Biochemist: The target is the bacterial UPF0102 protein ROP_66030: MAHNLALGAHGEDLAARYLTEAGMEIIDRNWRSRYGEVDLIAAEGDWLVFVEVKTRRGLGYGTPAEAVTFSKQRRIRLLAVEWLRESSRHWSRVRFDVVAIMIGHGPQPQIEHVRDAF

The starting minibinder is: MIEMFREMIRMIKEYLKVVDPEKNAKSVQILFMIKLNLQFFLYIEEQGNDSEEMQELKREQRGVIKELVEELKKEPQSEQVKEIIKAVEEFLAQ

Structure prediction before any mutation:
């Protein structure tokens, strides 16, 4: 349990740093409602971006882009509506991204950012 | 029901392709939110899940769409937006 929580938290920190270095502004983290949780919420120019972070530990290199289930996708969309209704800023462009992080025994984690993933 | 949701989503997508988002920022945001809620309904219909949990979520999301439509009506309305509102209100009347 503590080990898995540390891996997830580390993955989210890596994703936030990666997105920030890519020029995105992190607006919210781990935003929750009864529909679940959104890992990261960020701005890229005029885009509001809801980000699902997927962290794995393993021997392989490269991560598949399609890991988010249809059920999770739909819940994230409901979360986005709730967040948008509470926002004091008007957002005219909304997007859903995936950041996949593979943490292996190599020297650095592999990070894949899939824009407009769903 | 599935085709009804697909058509409403299509109508919104087509409008969002041509609208000037700087001049219509609030309407665009409201329409994005309506589209997201309609995609939820489409998912549930495609899945065929009749659980009590899903029925409750559907009732809640119908309420959200109704509120969003009332907010959209407070904004200037092009003919395309009027058609979208009419289609969504027909769904809500069921």
């Amino acid at each position: 349990m503590a080990h898995n929580l540390a891996l997830g938290a580390h993955g989210e920190d890596l994703a936030a740093r990666y997105l920030t270095e890519a020029g995105m502004e992190i607006i919210d983290r781990n935003w929750r409602s009864r529909y679940g949780e959104v890992d990261l919420i960020a701005a890229e120019g005029d885009w509001l971006v809801f980000v699902e972070v997927k962290t794995r530990r393993g021997l392989g290199y490269g991560t598949p882009a399609e890991a988010v289930t249809f059920s999770k996708q739909r819940r994230i969309r409901l979360l986005a509506v709730e967040w948008l209704r509470e926002s004091s800023r008007h957002w005219s462009r909304v997007r859903f991204d995936v950041v996949a992080i593979m943490i292996g025994h190599g020297p650095q984690p592999q990070i894949e950012h899939v824009r407009d993933a769903f | 029901m599935i085709e009804m949701f697909r058509e409403m989503i299509r109508m919104i997508k087509e409008y969002l392709k041509v609208v000037d988002p700087e001049k219509n920022a609030k309407s665009v945001q409201i329409l994005f939110m309506i589209k997201l809620n309609l995609q939820f309904f489409l998912y549930i219909e495609e899945q065929g899940n009749d659980s009590e949990e899903m029925q409750e979520l559907k009732r809640e999301q119908r309420g959200v769409i109704k509120e969003l439509v009332e907010e959209l009506k407070k904004e200037p309305q092009s003919e395309q937006v009027k058609e979208i509102i009419k289609a969504v209100e027909e769904f809500l009347a069921q």

Structural biologist: All the structures and binding outcomes we discuss are computed predictions, not measurements.

Biochemist: The first step is Tyr43Ser, in the binder's second helix. The tyrosine lies against the target's Phe70 and Arg74. What happens?

Structural biologist: Predicted affinity rises sharply, and this becomes the template, the best design so far and the basis for further mutations. Binder residues Ser43 and Gln47 both hydrogen-bond to target Arg74. The bulky ring may have been crowding this patch.

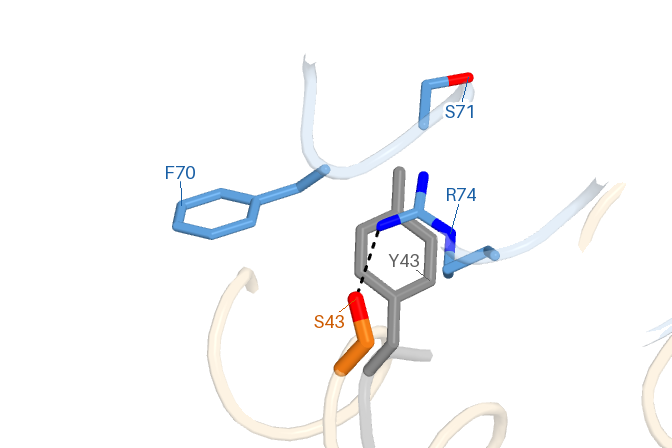
Tyr43Ser, with the old side chain gray, the new one orange, and target residues Phe70, Ser71 and Arg74 blue. Each close-up shows one of several predicted models, with close polar atoms joined by dashes; the text follows the consensus of the predictions, so the two can differ.

Biochemist: What about Phe40Gly with Leu57Asp? The phenylalanine touches target Arg74 and Leu78, and the leucine, in the third helix, touches target Tyr35.

Structural biologist: Computed binding goes down a long way. Asp57 forms a salt bridge with target Arg74 and the Gly40 backbone hydrogen-bonds to it, while binder Ser43 and Gln47 let go of it. Lost nonpolar packing may outweigh the new bonds, though the two mutations can't be judged separately.

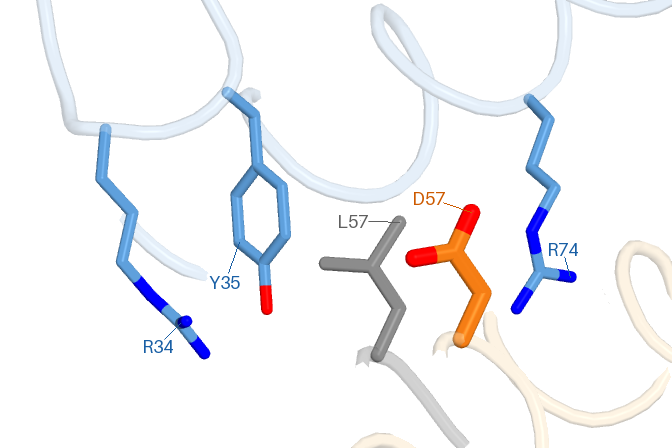
Leu57Asp beside target Arg34, Tyr35 and Arg74.

Biochemist: Binder Ile44, in the second helix, only grazes target Arg74. How does Ile44Gln fare?

Structural biologist: It is expected to be a much weaker binder. The glutamine rests against Arg74 and hydrogen-bonds to it, while binder Ser43 loses its own bond there. That exchange doesn't explain so large a drop.

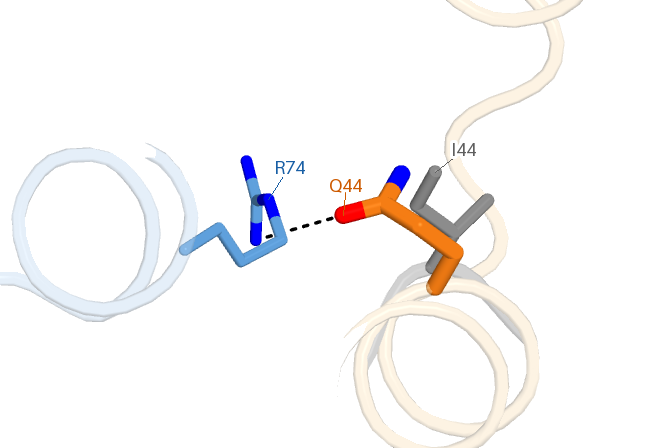
Ile44Gln next to target Arg74.

Biochemist: Glu56Trp and Leu68Asp come together in the third helix. The original residues just brush target Arg34 and Arg85, respectively.

Structural biologist: Predicted affinity falls steeply. The binder can't be placed reliably on the target, so there are no new contacts to interpret. Replacing a helical leucine with aspartate could unsettle the binder's fold, but either mutation might be responsible.

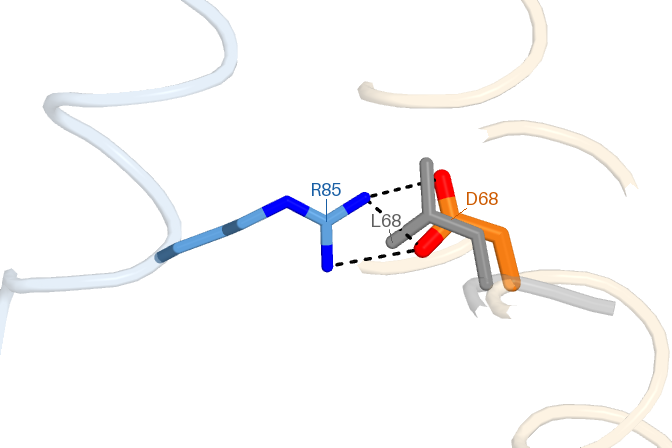
Leu68Asp, shown with target Arg85.

Biochemist: And Asn37Ile? This second-helix asparagine hardly reaches target Leu78 and Val81.

Structural biologist: The modelled interaction gets stronger, and the mutation joins the template. Ile37 settles against target Val81, and binder Val64 picks up target Arg85. A nonpolar side chain probably suits the valine's surface better than an amide, which is costly to remove from water.

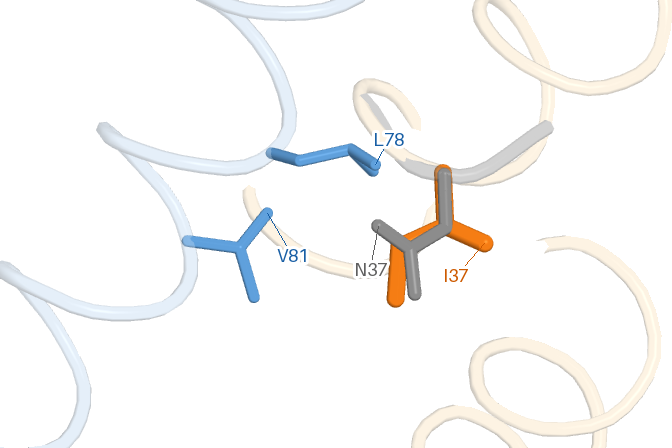
Asn37Ile near target Leu78 and Val81.

Biochemist: One helical turn away, binder Met33 spans target Val81, Leu84 and Arg85. What does Met33Ser do?

Structural biologist: Predicted affinity decreases. Serine keeps only the Val81 contact, and is probably too short and polar to cover this largely hydrophobic patch.

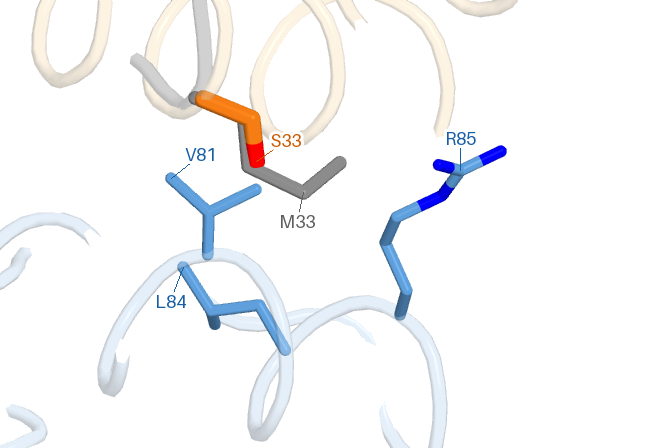
Met33Ser with target Val81, Leu84 and Arg85.

Biochemist: The next step pairs Phe32Ile with Gln61Asp. The second-helix phenylalanine touches target Val94. The third-helix glutamine hydrogen-bonds to target Tyr35 and leans on Leu78.

Structural biologist: Computed binding goes down. Ile32 touches target Ser92 and Val94, while Asp61 trades the Tyr35 bond for a salt bridge with target Arg74. Binder Lys26, Leu36 and Phe40 each lose a contact too. Those losses may outweigh the gains, but this step alone can't assign blame.

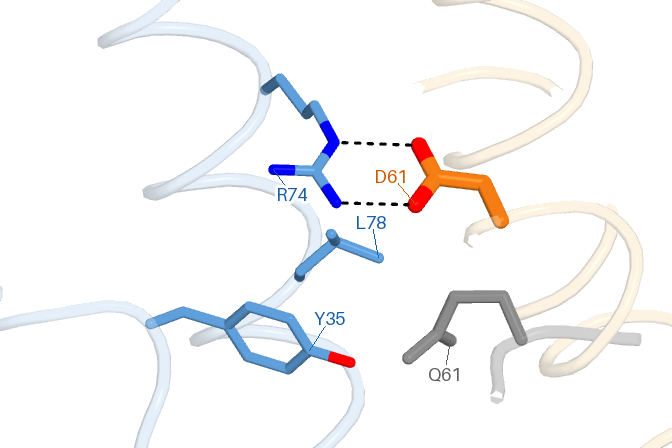
Gln61Asp among target Tyr35, Arg74 and Leu78.

Biochemist: Binder Glu60, in the third helix, has a salt bridge with target Arg34. What comes of Glu60Met?

Structural biologist: Predicted affinity stays about level, so the template keeps glutamate. Methionine lies against target Arg34 and Tyr35, and binder Glu53 pairs with target Arg75. These contacts may make up for the lost bridge.

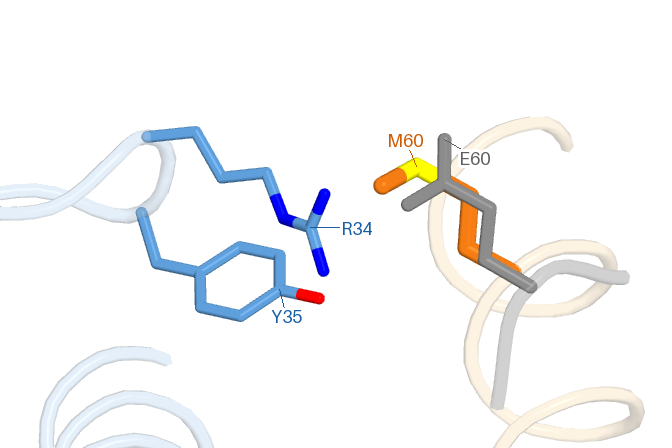
Glu60Met beside target Arg34 and Tyr35.

Biochemist: Now take Lys26Thr with Ser43Gln, at opposite ends of the second helix. The lysine rests on target His90, and the serine hydrogen-bonds to target Arg74.

Structural biologist: The modelled interaction gets weaker. Thr26 hydrogen-bonds to target His90, and Gln43 bonds to target Gln73 while still touching Arg74. Binder Gln39 loses its packing against target Arg77. The contacts don't single out either mutation.

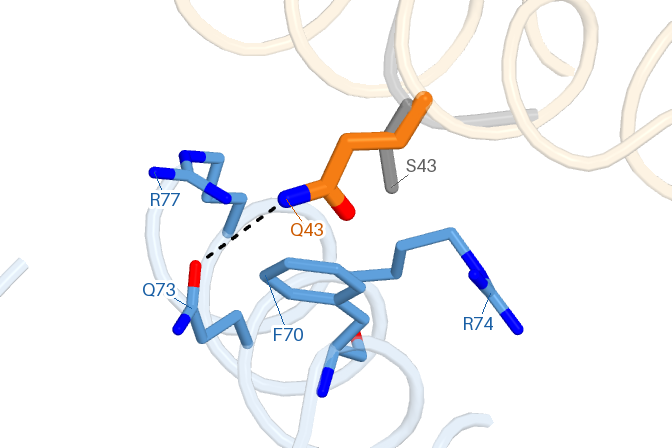
Ser43Gln with target Phe70, Gln73, Arg74 and Arg77.

Biochemist: What about Gln29Ser? This second-helix glutamine touches target His90 and hydrogen-bonds to the backbone of Trp91.

Structural biologist: Computed binding hardly moves, and the template stands. Serine retains the His90 contact without the backbone bond, suggesting that this bond contributes little.

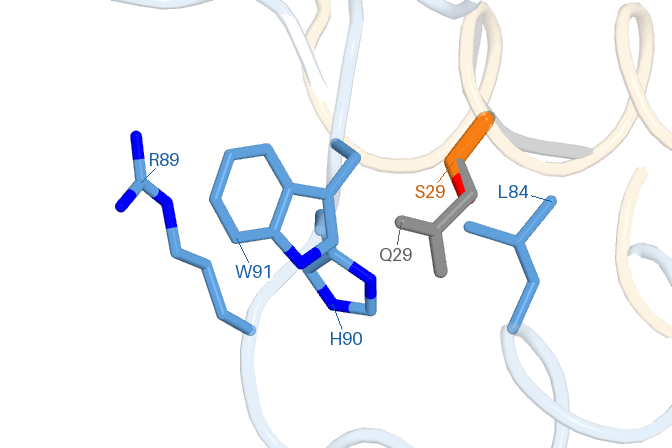
Gln29Ser near target Leu84, Arg89, His90 and Trp91.

Biochemist: Then comes Leu36Gly with Glu60Gln. The leucine sits midway along the second helix against target Arg77, Val81 and Phe96, and the glutamate pairs with target Arg34.

Structural biologist: This is expected to be a far weaker binder. Both new residues make only glancing contact, although binder Phe32 now reaches target Leu84 and Phe96. Since methionine is tolerated at position 60, the gap left by leucine is the likelier cause, but that mutation isn't tested alone.

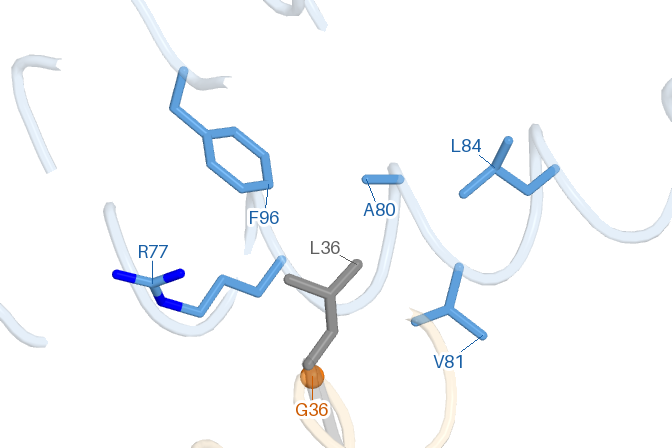
Leu36Gly facing target Arg77, Ala80, Val81, Leu84 and Phe96.

Biochemist: How about Met33Gly with Gln61Met? The methionine being replaced covers target Val81, Leu84 and Arg85, and the glutamine engages target Tyr35 and Leu78.

Structural biologist: Predicted affinity decreases greatly, and the binder shifts on the target. Gly33 scarcely meets target Val81, while Met61 touches target Arg74 and Leu78 with no bond to Tyr35. Giving up contacts on both helices may let the binder slide.

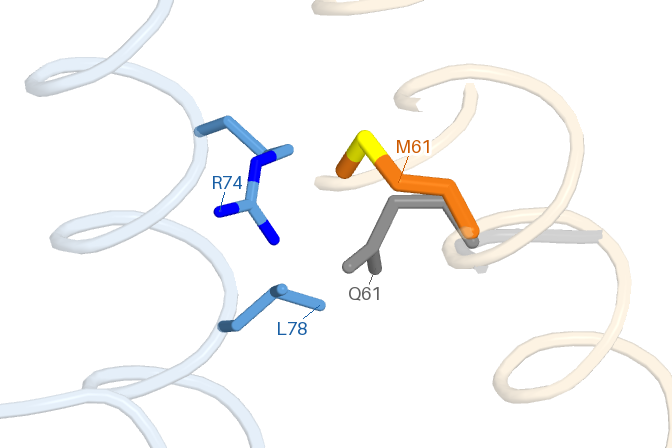
Gln61Met near target Arg74 and Leu78, with the old binder laid onto the new pose.

Biochemist: Binder Gln39, in the second helix, lies against target Arg77. What does Gln39Glu give?

Structural biologist: The modelled interaction is about as strong as before, so glutamine stays. Glutamate keeps the contact and adds a salt bridge to Arg77. The attraction may only just repay the cost of drawing both charges away from water.

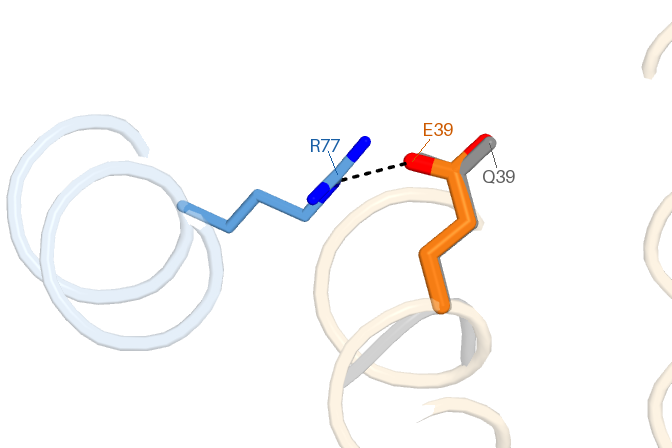
Gln39Glu next to target Arg77.

Biochemist: And Met33Gly by itself, at the position covering target Val81, Leu84 and Arg85?

Structural biologist: Computed binding goes down. Only a faint contact with Val81 survives, so, as with serine, lost coverage is the likely cause. The fall is smaller than with Gln61Met included, suggesting that mutation adds harm in the pair.

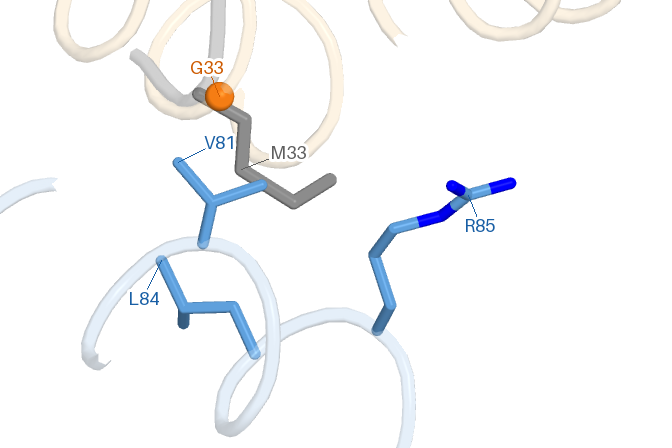
Met33Gly with target Val81, Leu84 and Arg85.

Biochemist: Back at the binder glutamine that rests on target Arg77, what happens with Gln39Trp?

Structural biologist: Predicted affinity falls. Despite its size, tryptophan only skims Arg77, though binder Ile44 gains contact with target Arg74. The rigid ring probably fits beside Arg77 less well than flexible, polar glutamine or glutamate.

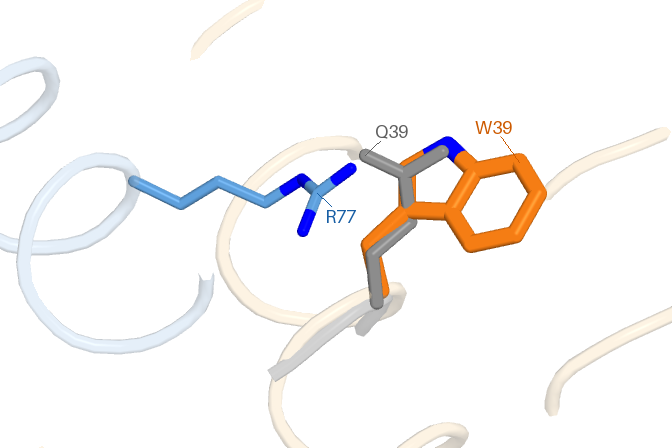
Gln39Trp beside target Arg77.

Biochemist: The next step combines Phe32Ile and Phe40Val. The first ring touches target Val94, the second target Arg74 and Leu78.

Structural biologist: Computed binding goes up, and both mutations enter the template. Each new residue keeps those contacts, with Ile32 adding target Ser92 and Val40 adding target Arg77. Binder Gln29 also gains a hydrogen bond to the backbone of target Leu84. Smaller nonpolar side chains may let the helix seat more snugly, though neither mutation can take the credit alone.

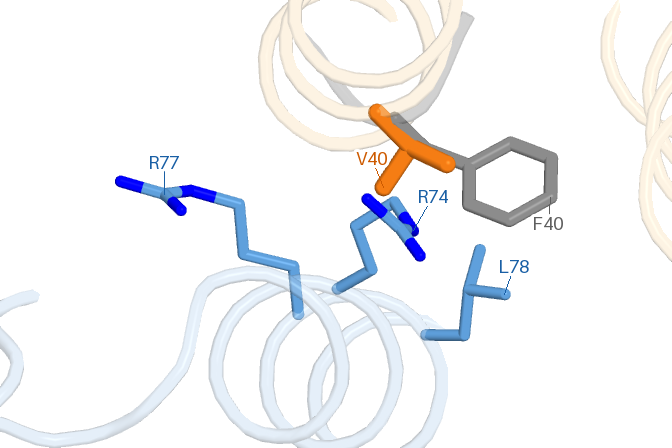
Phe40Val among target Arg74, Arg77 and Leu78.

Biochemist: On this template, what does Ser43Gln do alone? The serine still hydrogen-bonds to target Arg74.

Structural biologist: Predicted affinity is essentially unchanged, and serine stays. Glutamine instead touches target Phe70 and bonds to Gln73, apparently an even trade. That casts suspicion on Lys26Thr in the earlier pair, although the template differs.

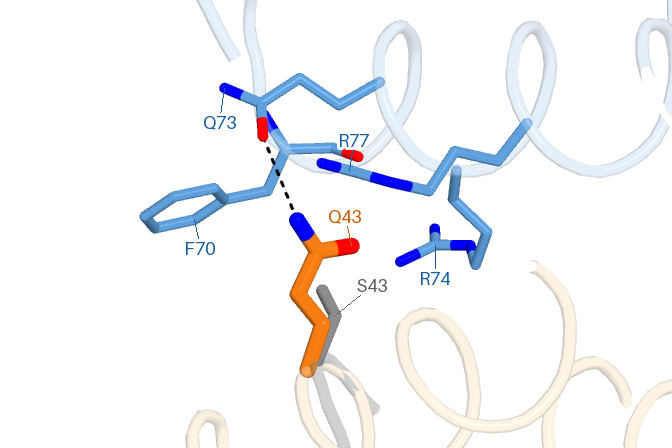
Ser43Gln near target Phe70, Gln73, Arg74 and Arg77.

Biochemist: And Ser43Asp, replacing that same partner of target Arg74?

Structural biologist: Computed binding holds about steady, leaving the template as it is. Aspartate forms a salt bridge with target Arg77, while binder Gln39 and Gln47 lose their hydrogen bonds to target Arg77 and Arg74. With three polar residues performing alike here, the first step's gain probably comes from removing tyrosine.

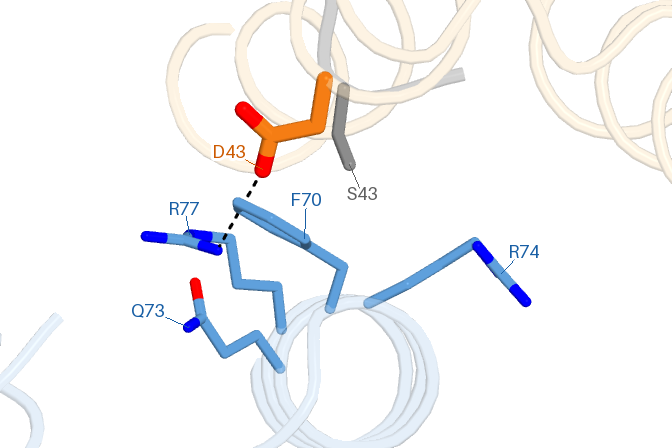
Ser43Asp with target Phe70, Gln73, Arg74 and Arg77.

Biochemist: What about Gln29Met with Glu71Leu? The glutamine touches target Leu84 and His90 and bonds to the backbones of Leu84 and Trp91. The third-helix glutamate has no consistent target contact.

Structural biologist: The modelled interaction shows little change, so neither is kept. Met29 lies against target Leu84, His90 and Trp91, and Leu71 finds no lasting partner. Packing seems able to stand in for the hydrogen bonds, unless the two mutations offset each other.

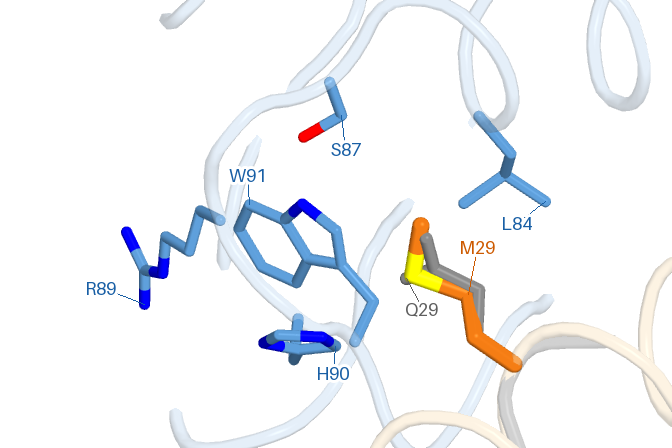
Gln29Met beside target Leu84, Ser87, Arg89, His90 and Trp91.

Biochemist: Which design comes out best overall?

Structural biologist: The one carrying Tyr43Ser, Asn37Ile, Phe32Ile and Phe40Val. Its interface is confidently predicted, and it is expected to be a much stronger binder than the starting design. Its sequence is: MIEMFREMIRMIKEYLKVVDPEKNAKSVQILIMIKLILQVFLSIEEQGNDSEEMQELKREQRGVIKELVEELKKEPQSEQVKEIIKAVEEFLAQ

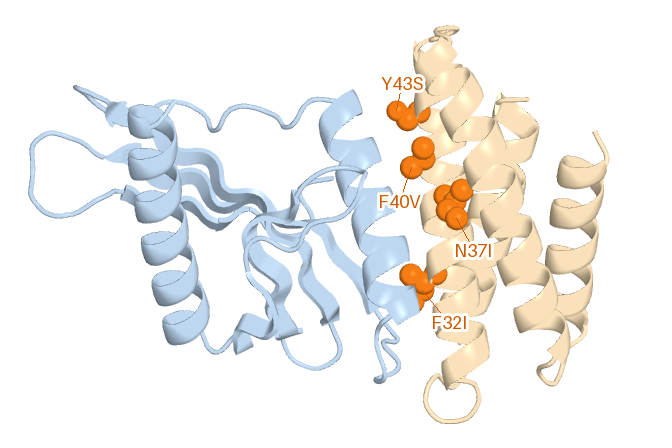
The whole final complex, with the target pale blue, the binder pale orange, and side chains that differ from the start as orange spheres.

Biochemist: So what does this target want from a binder?

Structural biologist: The predictions favor a nonpolar stripe along the binder's second helix. Met33 supplies the length to cover target Val81, Leu84 and Arg85, Leu36 sits among target Arg77, Val81 and Phe96, and Ile37 adds to the cover of Val81. At binder positions 32 and 40, isoleucine and valine together are preferred to two phenylalanines.

Around that stripe, polar residues suit the target's arginines: glutamine or glutamate at binder position 39, and serine, glutamine or aspartate at 43. Positions 29 and 60 tolerate the alternatives tried in their place, apart from an unresolved Glu60Gln. The predictions also favor keeping binder Ile44 and, on less direct evidence, Lys26 and Gln61, the latter bonded to target Tyr35.

They disfavor large aromatic rings at 39 and 43, shortening Met33 to serine or glycine, and, judging from paired mutations, glycine at 36 or 40. No step that adds a salt bridge raises predicted affinity, so even on this arginine-rich surface, well-sized nonpolar packing appears to matter more than extra charge.